# Mutating a minibinder against a response regulator receiver domain

The target was a Flavobacteriaceae protein containing a response regulator receiver domain, and the sequence used may cover just one domain. The binder was a 64-residue minibinder. Every structure and binding outcome described here was computed rather than measured.

Target sequence: MRNAICVIDDDEIYQKIIKKLISRANVFEEAYFYASGKEAIDDFLDLKTNLPSIILLDINMPIMDGWQFLDRLEKLYPLLYENTKVFIVTSSIAYSDKEKMMEFPGVSGFLSKPLNIEKLKEIGSRQ

Starting design: SKYDRLMRLAEMAAKGQGAENELKRTLTRDTGANDEDFDFLMYLVKGFEKNLSKIQQFITVLLQ

Folding the sequences together gives this model.
Amino acid sequence: MRNAICVIDDDEIYQKIIKKLISRANVFEEAYFYASGKEAIDDFLDLKTNLPSIILLDINMPIMDGWQFLDRLEKLYPLLYENTKVFIVTSSIAYSDKEKMMEFPGVSGFLSKPLNIEKLKEIGSRQ
Amino acid sequence: SKYDRLMRLAEMAAKGQGAENELKRTLTRDTGANDEDFDFLMYLVKGFEKNLSKIQQFITVLLQ
């Protein structure tokens, strides 16, 4: 299993911030950044390699939101959660988001923006 | 605190109060930030009110 983190978030500013944080944490061998779930799925299918060990997934994305992305990813990869931890990343965790996550029991949990190095080291520790 | 100092300097720079050079020096000293980090911070600072949350997040990340 590769020790790789994947960030899916359409916010260009957040992408620069999280890229810096991941670099400073220095616990992942590889990092992948996508502005949409479609781009991420296209690359996953093209790579023909194992999925990343960690996916940080924003919910509020245009066209394909994070829940739609998860629904599609689970159908494409029935064993997804055996080697991949998925975290929902959001600025504020709404009650409706907690209810929606119950439809996806394999998801590891919520993380509030902003993340920090300690949190990244925690989630990047060996599974 | 280093955070408070950096936030004050960022706000001063946004207001055109001549703090850009001091912000760069202080950021480098306190966080080890490189020129790309400073340029990105200044990009955010030019829209200080709009980007306040992101400025706070980025300074927090750099201080870690």
């Amino acid at each position: 299993m590769r020790n790789a983190i994947c960030v899916i978030d359409d916010d260009e500013i957040y992408q620069k911030i999280i890229k810096k944080l991941i670099s400073r944490a220095n616990v992942f061998e590889e990092a992948y950044f996508y502005a949409s779930g479609k781009e991420a799925i296209d690359d996953f299918l093209d790579l023909k390699t194992n999925l990343p060990s960690i996916i940080l997934l924003d919910i509020n994305m245009p066209i394909m939101d994070g829940w739609q992305f998860l629904d599609r990813l689970e159908k494409l990869y029935p064993l997804l959660y055996e080697n991949t931890k998925v975290f929902i990343v959001t600025s504020s965790i709404a009650y409706s988001d907690k209810e929606k996550m119950m439809e996806f029991p394999g998801v590891s949990g919520f993380l509030s923006k902003p993340l920090n190095i300690e949190k990244l080291k925690e989630i990047g520790s060996r599974q | 605190s280093k955070y408070d100092r950096l936030m004050r300097l960022a706000e001063m720079a946004a207001k055109g109060q001549g703090a850009e050079n001091e912000l760069k020096r202080t950021l480098t000293r306190d966080t080890g930030a490189n020129d790309e980090d400073f340029d990105f911070l200044m990009y955010l600072v030019k829209g200080f009110e709009k980007n306040l949350s992101k400025i706070q997040q980025f300074i927090t990340v750099l201080l870690q």

The starting design sat against the target mainly through helices 3 and 4. Binder residues F40, L44, F58, V61 and L62 covered a helical stretch of the target comprising I13, K16, I17, K20 and L21. Salt bridges joined binder D37 to target K20 and binder K54 to target D11, while the backbones of binder T31 and L62 hydrogen-bonded to target R24. Binder Q57 and Q64 reached the target segment from P114 to I117.

Each round mutated the baseline, meaning the best binder so far.

## Round 1

Two mutations, F to V at position 40 and F to Y at position 58, reduced predicted binding. In the baseline, binder F40 lay against target K16 and I17, and binder F58 against target I17 and K20. The variant could not be placed reliably. Shrinking one ring to valine and adding a hydroxyl to the other may have spoiled the nonpolar cover over target I17, but the two effects were not separated.

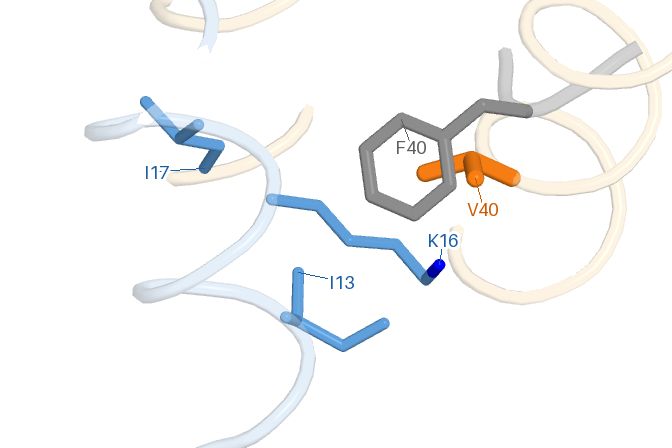
F to V at position 40, with the old side chain gray, the new one orange, and target I13, K16 and I17 blue. These views use one predicted model apiece and draw its polar contacts as dashes; the text follows the consensus of the predictions, so the two can differ.

## Round 2

Combining F to W at position 40 with V to F at position 61 was a large downgrade to modelled binding. Binder V61, on helix 4, had rested on target K20 and L21, one helical turn from the patch under binder F40. Both replacements were bulkier, so crowding was plausible, although no dependable pose emerged to show it.

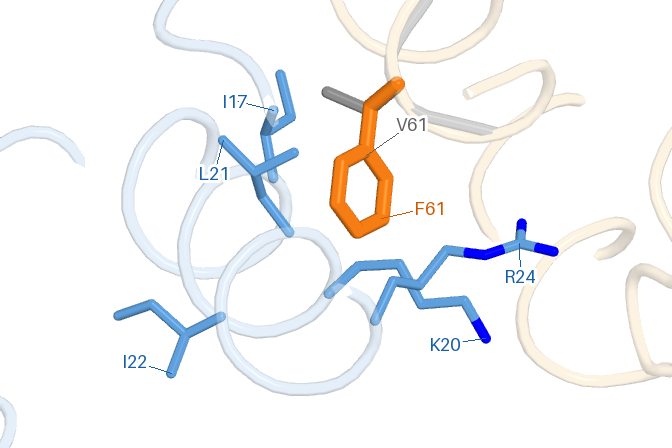
V to F at position 61, laid onto the earlier design's pose, with target I17, K20, L21, I22 and R24.

## Round 3

Introducing L to W at position 44 sharply decreased predicted affinity. Binder L44, on helix 3, had touched target I13, and the variant's placement was uncertain. A space that suited leucine may have been too tight for an indole ring.

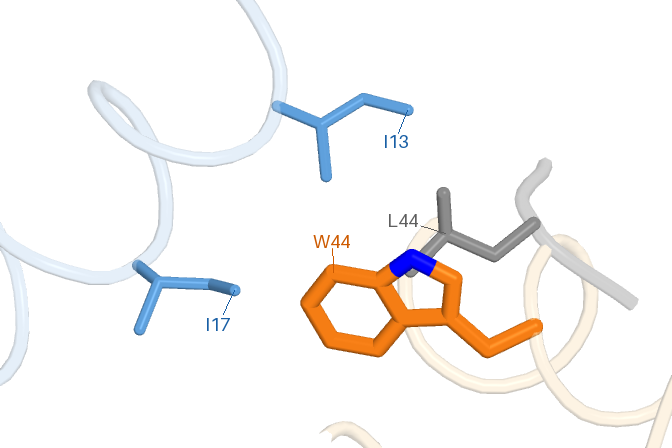
L to W at position 44, with target I13 and I17.

## Round 4

The variant with Q to H at position 57 was predicted to bind better. From helix 4, glutamine had touched only target P114. Histidine kept that contact, reached target I17 and hydrogen-bonded to the backbone of target L115. A flat ring bearing a polar nitrogen seemed suited to this meeting of nonpolar side chains and exposed loop backbone. The mutation was carried forward.

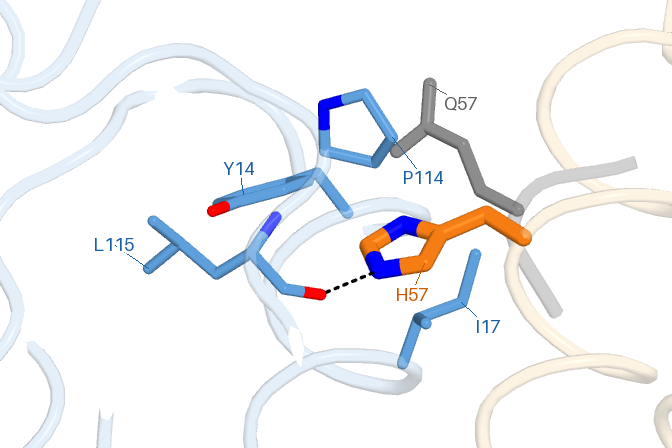
Q to H at position 57, with target Y14, I17, P114 and L115.

## Round 5

With F to L at position 58 and Q to M at position 64, computed affinity came out behind the baseline. Binder L58 kept target I17 but lost K20. The terminal methionine gained contacts with target L21 and R24 but gave up glutamine's hydrogen bond to the target I117 backbone. Binder T31 also lost its bond to target R24. The gains apparently did not cover the losses.

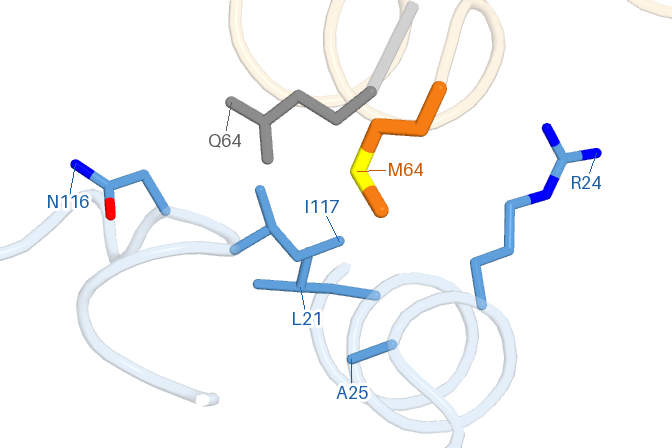
Q to M at position 64, with target L21, R24, A25, N116 and I117.

## Round 6

After N to I at position 34 and K to R at position 54, predicted binding was reduced. Binder position 34, in a loop, made no consistent target contact in either form. Binder R54 preserved the salt bridge to target D11 and the packing on I13, but no longer touched I17. That loss may have mattered, though an indirect effect of the loop mutation remained possible.

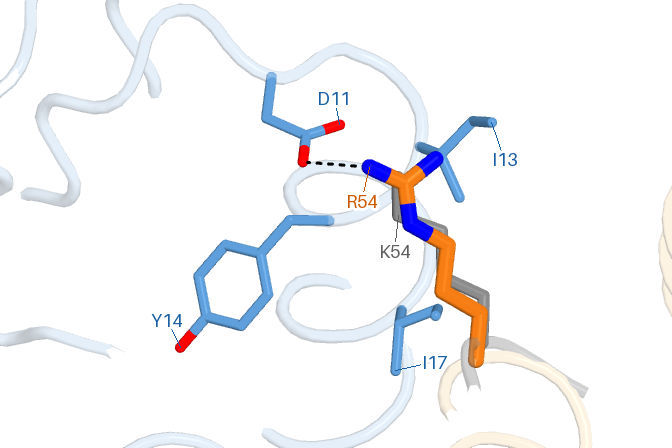
K to R at position 54, with target D11, I13, Y14 and I17.

## Round 7

K to Y at position 54 was an upgrade to modelled binding. Tyrosine replaced the salt bridge to target D11 with a hydrogen bond and packing, while staying against target I13 and I17. Its ring probably suited the two isoleucines better than a flexible, charged lysine, and its hydroxyl still gave the aspartate a partner. Y54 joined H57 in the baseline.

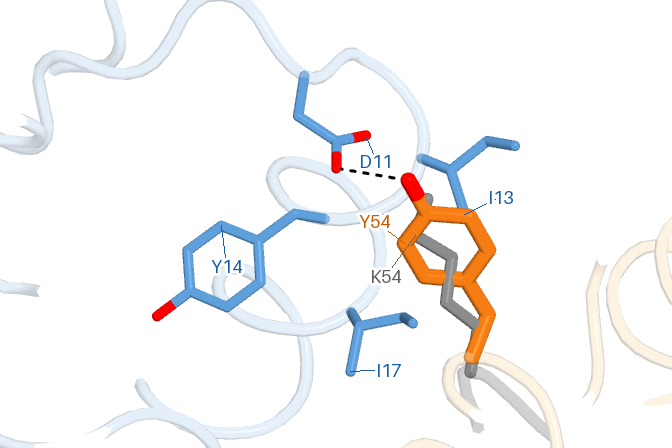
K to Y at position 54, with target D11, I13, Y14 and I17.

## Round 8

Introducing H to I at position 57 decreased predicted affinity. In this baseline, histidine touched target Y14, I17 and P114 and bonded to the L115 backbone. Isoleucine, whose side chain cannot hydrogen-bond, retained only target P114. Hydrophobicity alone appeared insufficient here.

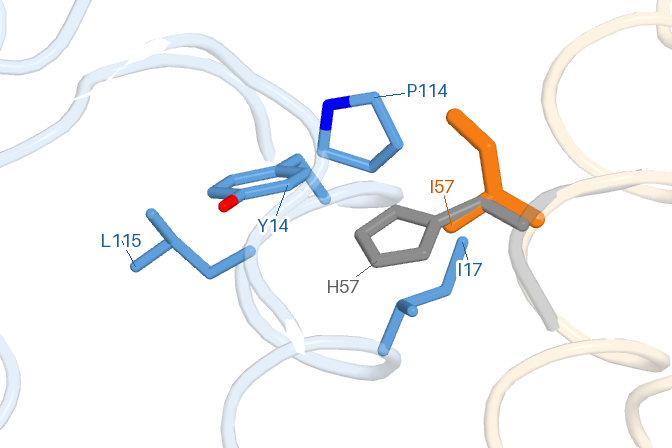
H to I at position 57, with target Y14, I17, P114 and L115.

## Round 9

The variant with Y to W at position 54 was predicted to bind far worse. Tryptophan lay against target I13, Y14 and I17 but lost all contact with D11. Elsewhere, binder H57 lost target Y14, and binder F40 gained target I13. The larger ring probably deprived the aspartate of a partner and disturbed the neighbouring histidine.

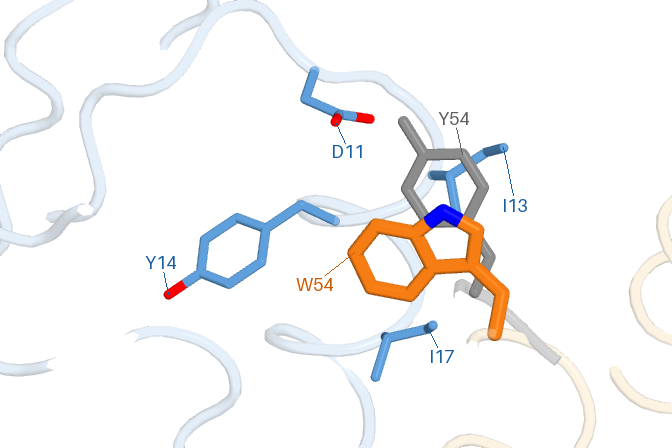
Y to W at position 54, with target D11, I13, Y14 and I17.

## Round 10

With L to R at position 44, computed affinity came out far behind the baseline. No trustworthy pose was obtained. Leucine had offered target I13 a compact nonpolar partner, so arginine's length and charge were both plausible liabilities.

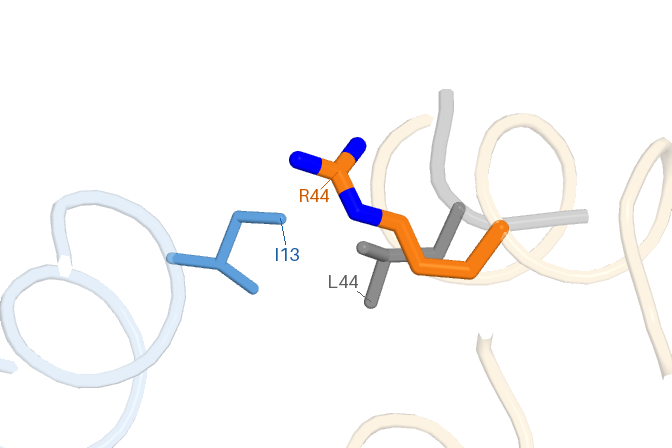
L to R at position 44, with target I13.

## Round 11

After Y to W at position 43 and H to W at position 57, predicted binding improved. Binder position 43 touched target I13 both before and after. Binder W57 kept all of histidine's contacts, including the bond to the target L115 backbone, and added target I18, while binder L62 lost its bond to target R24. An indole offers more surface while retaining a ring NH, which may explain the gain, although this round did not separate the mutations. Both joined Y54 in the baseline.

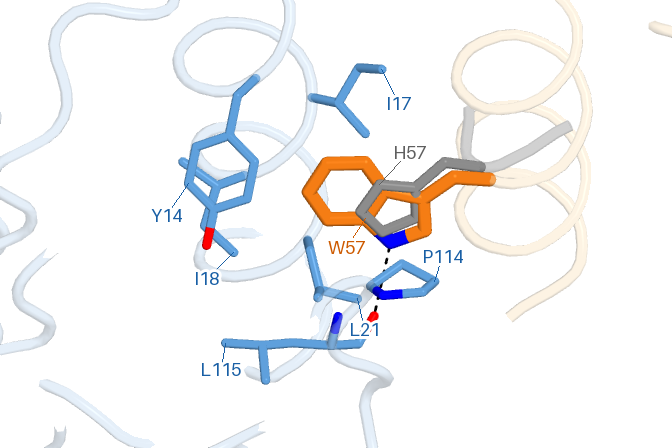
H to W at position 57, with target Y14, I17, I18, L21, P114 and L115.

## Round 12

Pairing Y to K at position 54 with W to E at position 57 was a large downgrade to modelled binding. Lysine restored the salt bridge to target D11, but glutamate lost target Y14, I18 and the L115 backbone bond. Extra contacts from binder L62 and Q64 did not compensate. Lysine had already trailed tyrosine, and a carboxylate in a largely nonpolar site probably added to the cost.

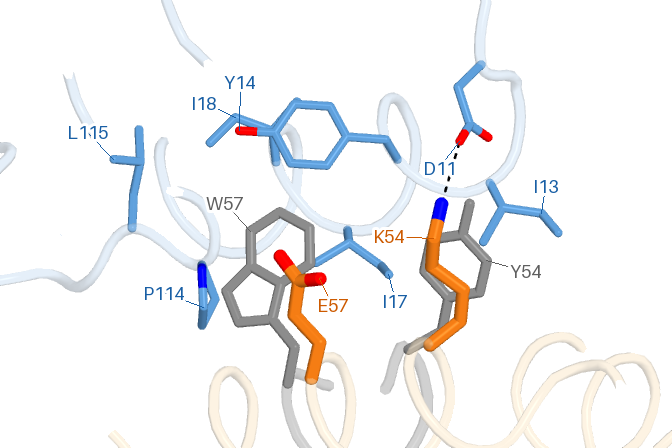
W to E at position 57 and Y to K at position 54, with target D11, I13, Y14, I17, I18, P114 and L115.

## Round 13

Introducing W to V at position 43 left predicted affinity about the same. Valine made no lasting contact with target I13, and binder Y54 stopped packing against target D11. This tolerance suggested that the gain in round 11 came mainly from binder W57. The baseline kept W43.

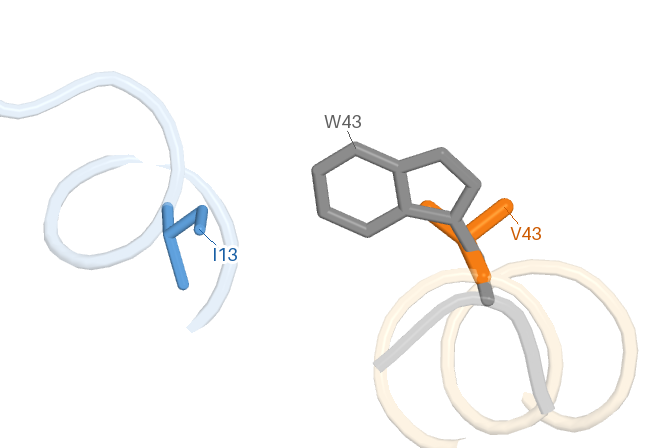
W to V at position 43, with target I13.

## Round 14

The variant with E to D at position 36 was predicted to bind about equally well. On helix 3, glutamate had only grazed target K16, whereas aspartate formed a salt bridge with it. Binder L62 also regained its bond to target R24. The contacts did not explain the lack of benefit, and the baseline kept E36.

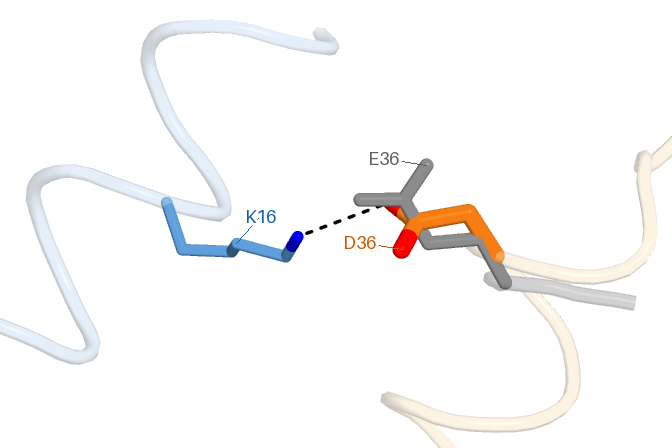
E to D at position 36, with target K16.

## Round 15

With T to I at position 31 and D to T at position 37, computed affinity came out far behind the baseline. Binder position 31 lost its backbone bond to target R24, although binder V61 and Q64 each gained one. At binder position 37, the salt bridge to target K20 became a hydrogen bond from an uncharged side chain. Losing the charge pair was a plausible cause, but either mutation could have contributed.

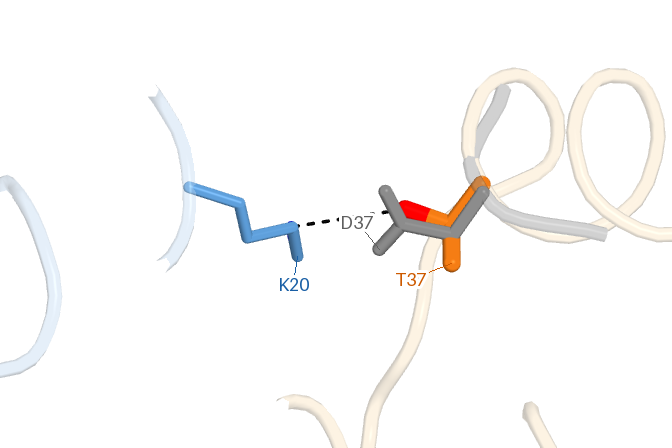
D to T at position 37, with target K20.

## Round 16

After F to L at position 40, predicted binding was reduced. Leucine kept target K16 but lost I17. Binder Y54 also stopped packing against target D11, while binder L62 regained its bond to target R24. Phenylalanine seemed to supply a reach that the smaller side chain lacked.

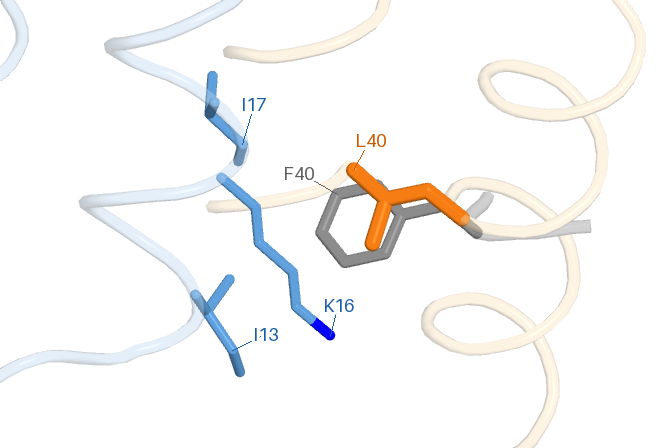
F to L at position 40, with target I13, K16 and I17.

## Round 17

T to E at position 31 was roughly neutral for modelled binding and was not kept. This helix 2 position lost its backbone bond to target R24 and only brushed it, while binder L62 gained such a bond. The bond from binder T31 therefore looked replaceable, which pointed tentatively to position 37 as the larger problem in round 15.

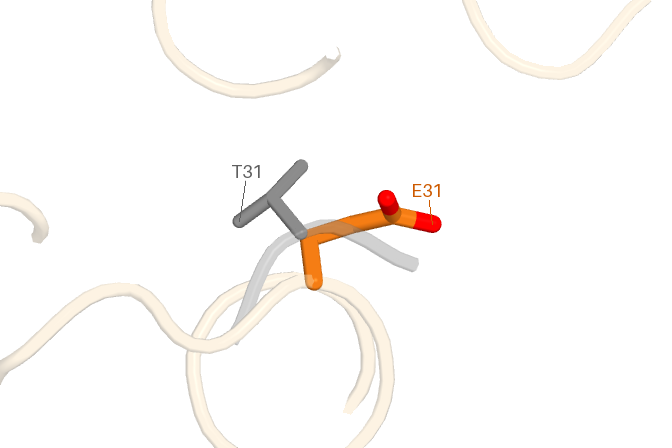
T to E at position 31, with no target residue close enough to be drawn.

## The final design

The best design came from round 11 and was predicted to bind far better than the start, with a confidently modelled interface. It carried Y to W at position 43, K to Y at position 54 and Q to W at position 57.

Final design: SKYDRLMRLAEMAAKGQGAENELKRTLTRDTGANDEDFDFLMWLVKGFEKNLSYIQWFITVLLQ

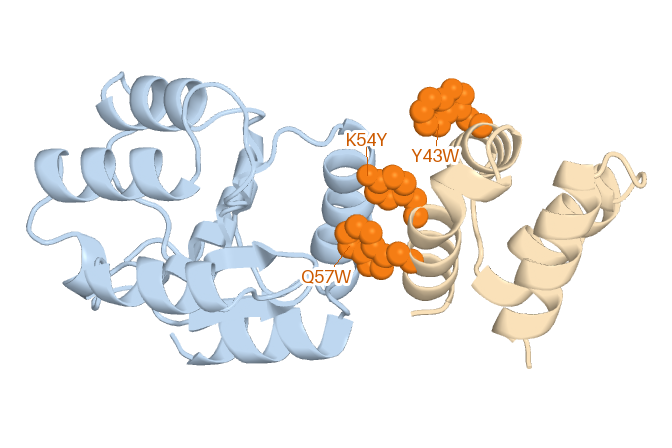
The final complex, with the target pale blue, the binder pale orange and side chains that differ from the start as orange spheres.

## What this target wants from a binder

The predictions favored covering the nonpolar surface around target I13 and I17, with two aromatic side chains that also made hydrogen bonds. Tyrosine did best at binder position 54, touching both isoleucines while bonding to target D11. At binder position 57, they favored a ring with an NH for the target L115 backbone: histidine or, apparently better, tryptophan, which also reached target I18.

Around that pair, the predictions favored keeping phenylalanine at binder position 40 and a compact, nonpolar leucine at 44. Paired mutations gave less direct support for phenylalanine at 58, valine at 61 and an aspartate at 37 facing target K20. Binder positions 31, 36 and 43 each tolerated a substitution.

The predictions argued against tryptophan or arginine at binder position 44, a smaller side chain at 40, tryptophan at 54, and isoleucine or glutamate at 57. Enlarging positions 40 and 61 together also fared badly, and an added salt bridge to target K16 brought no predicted gain.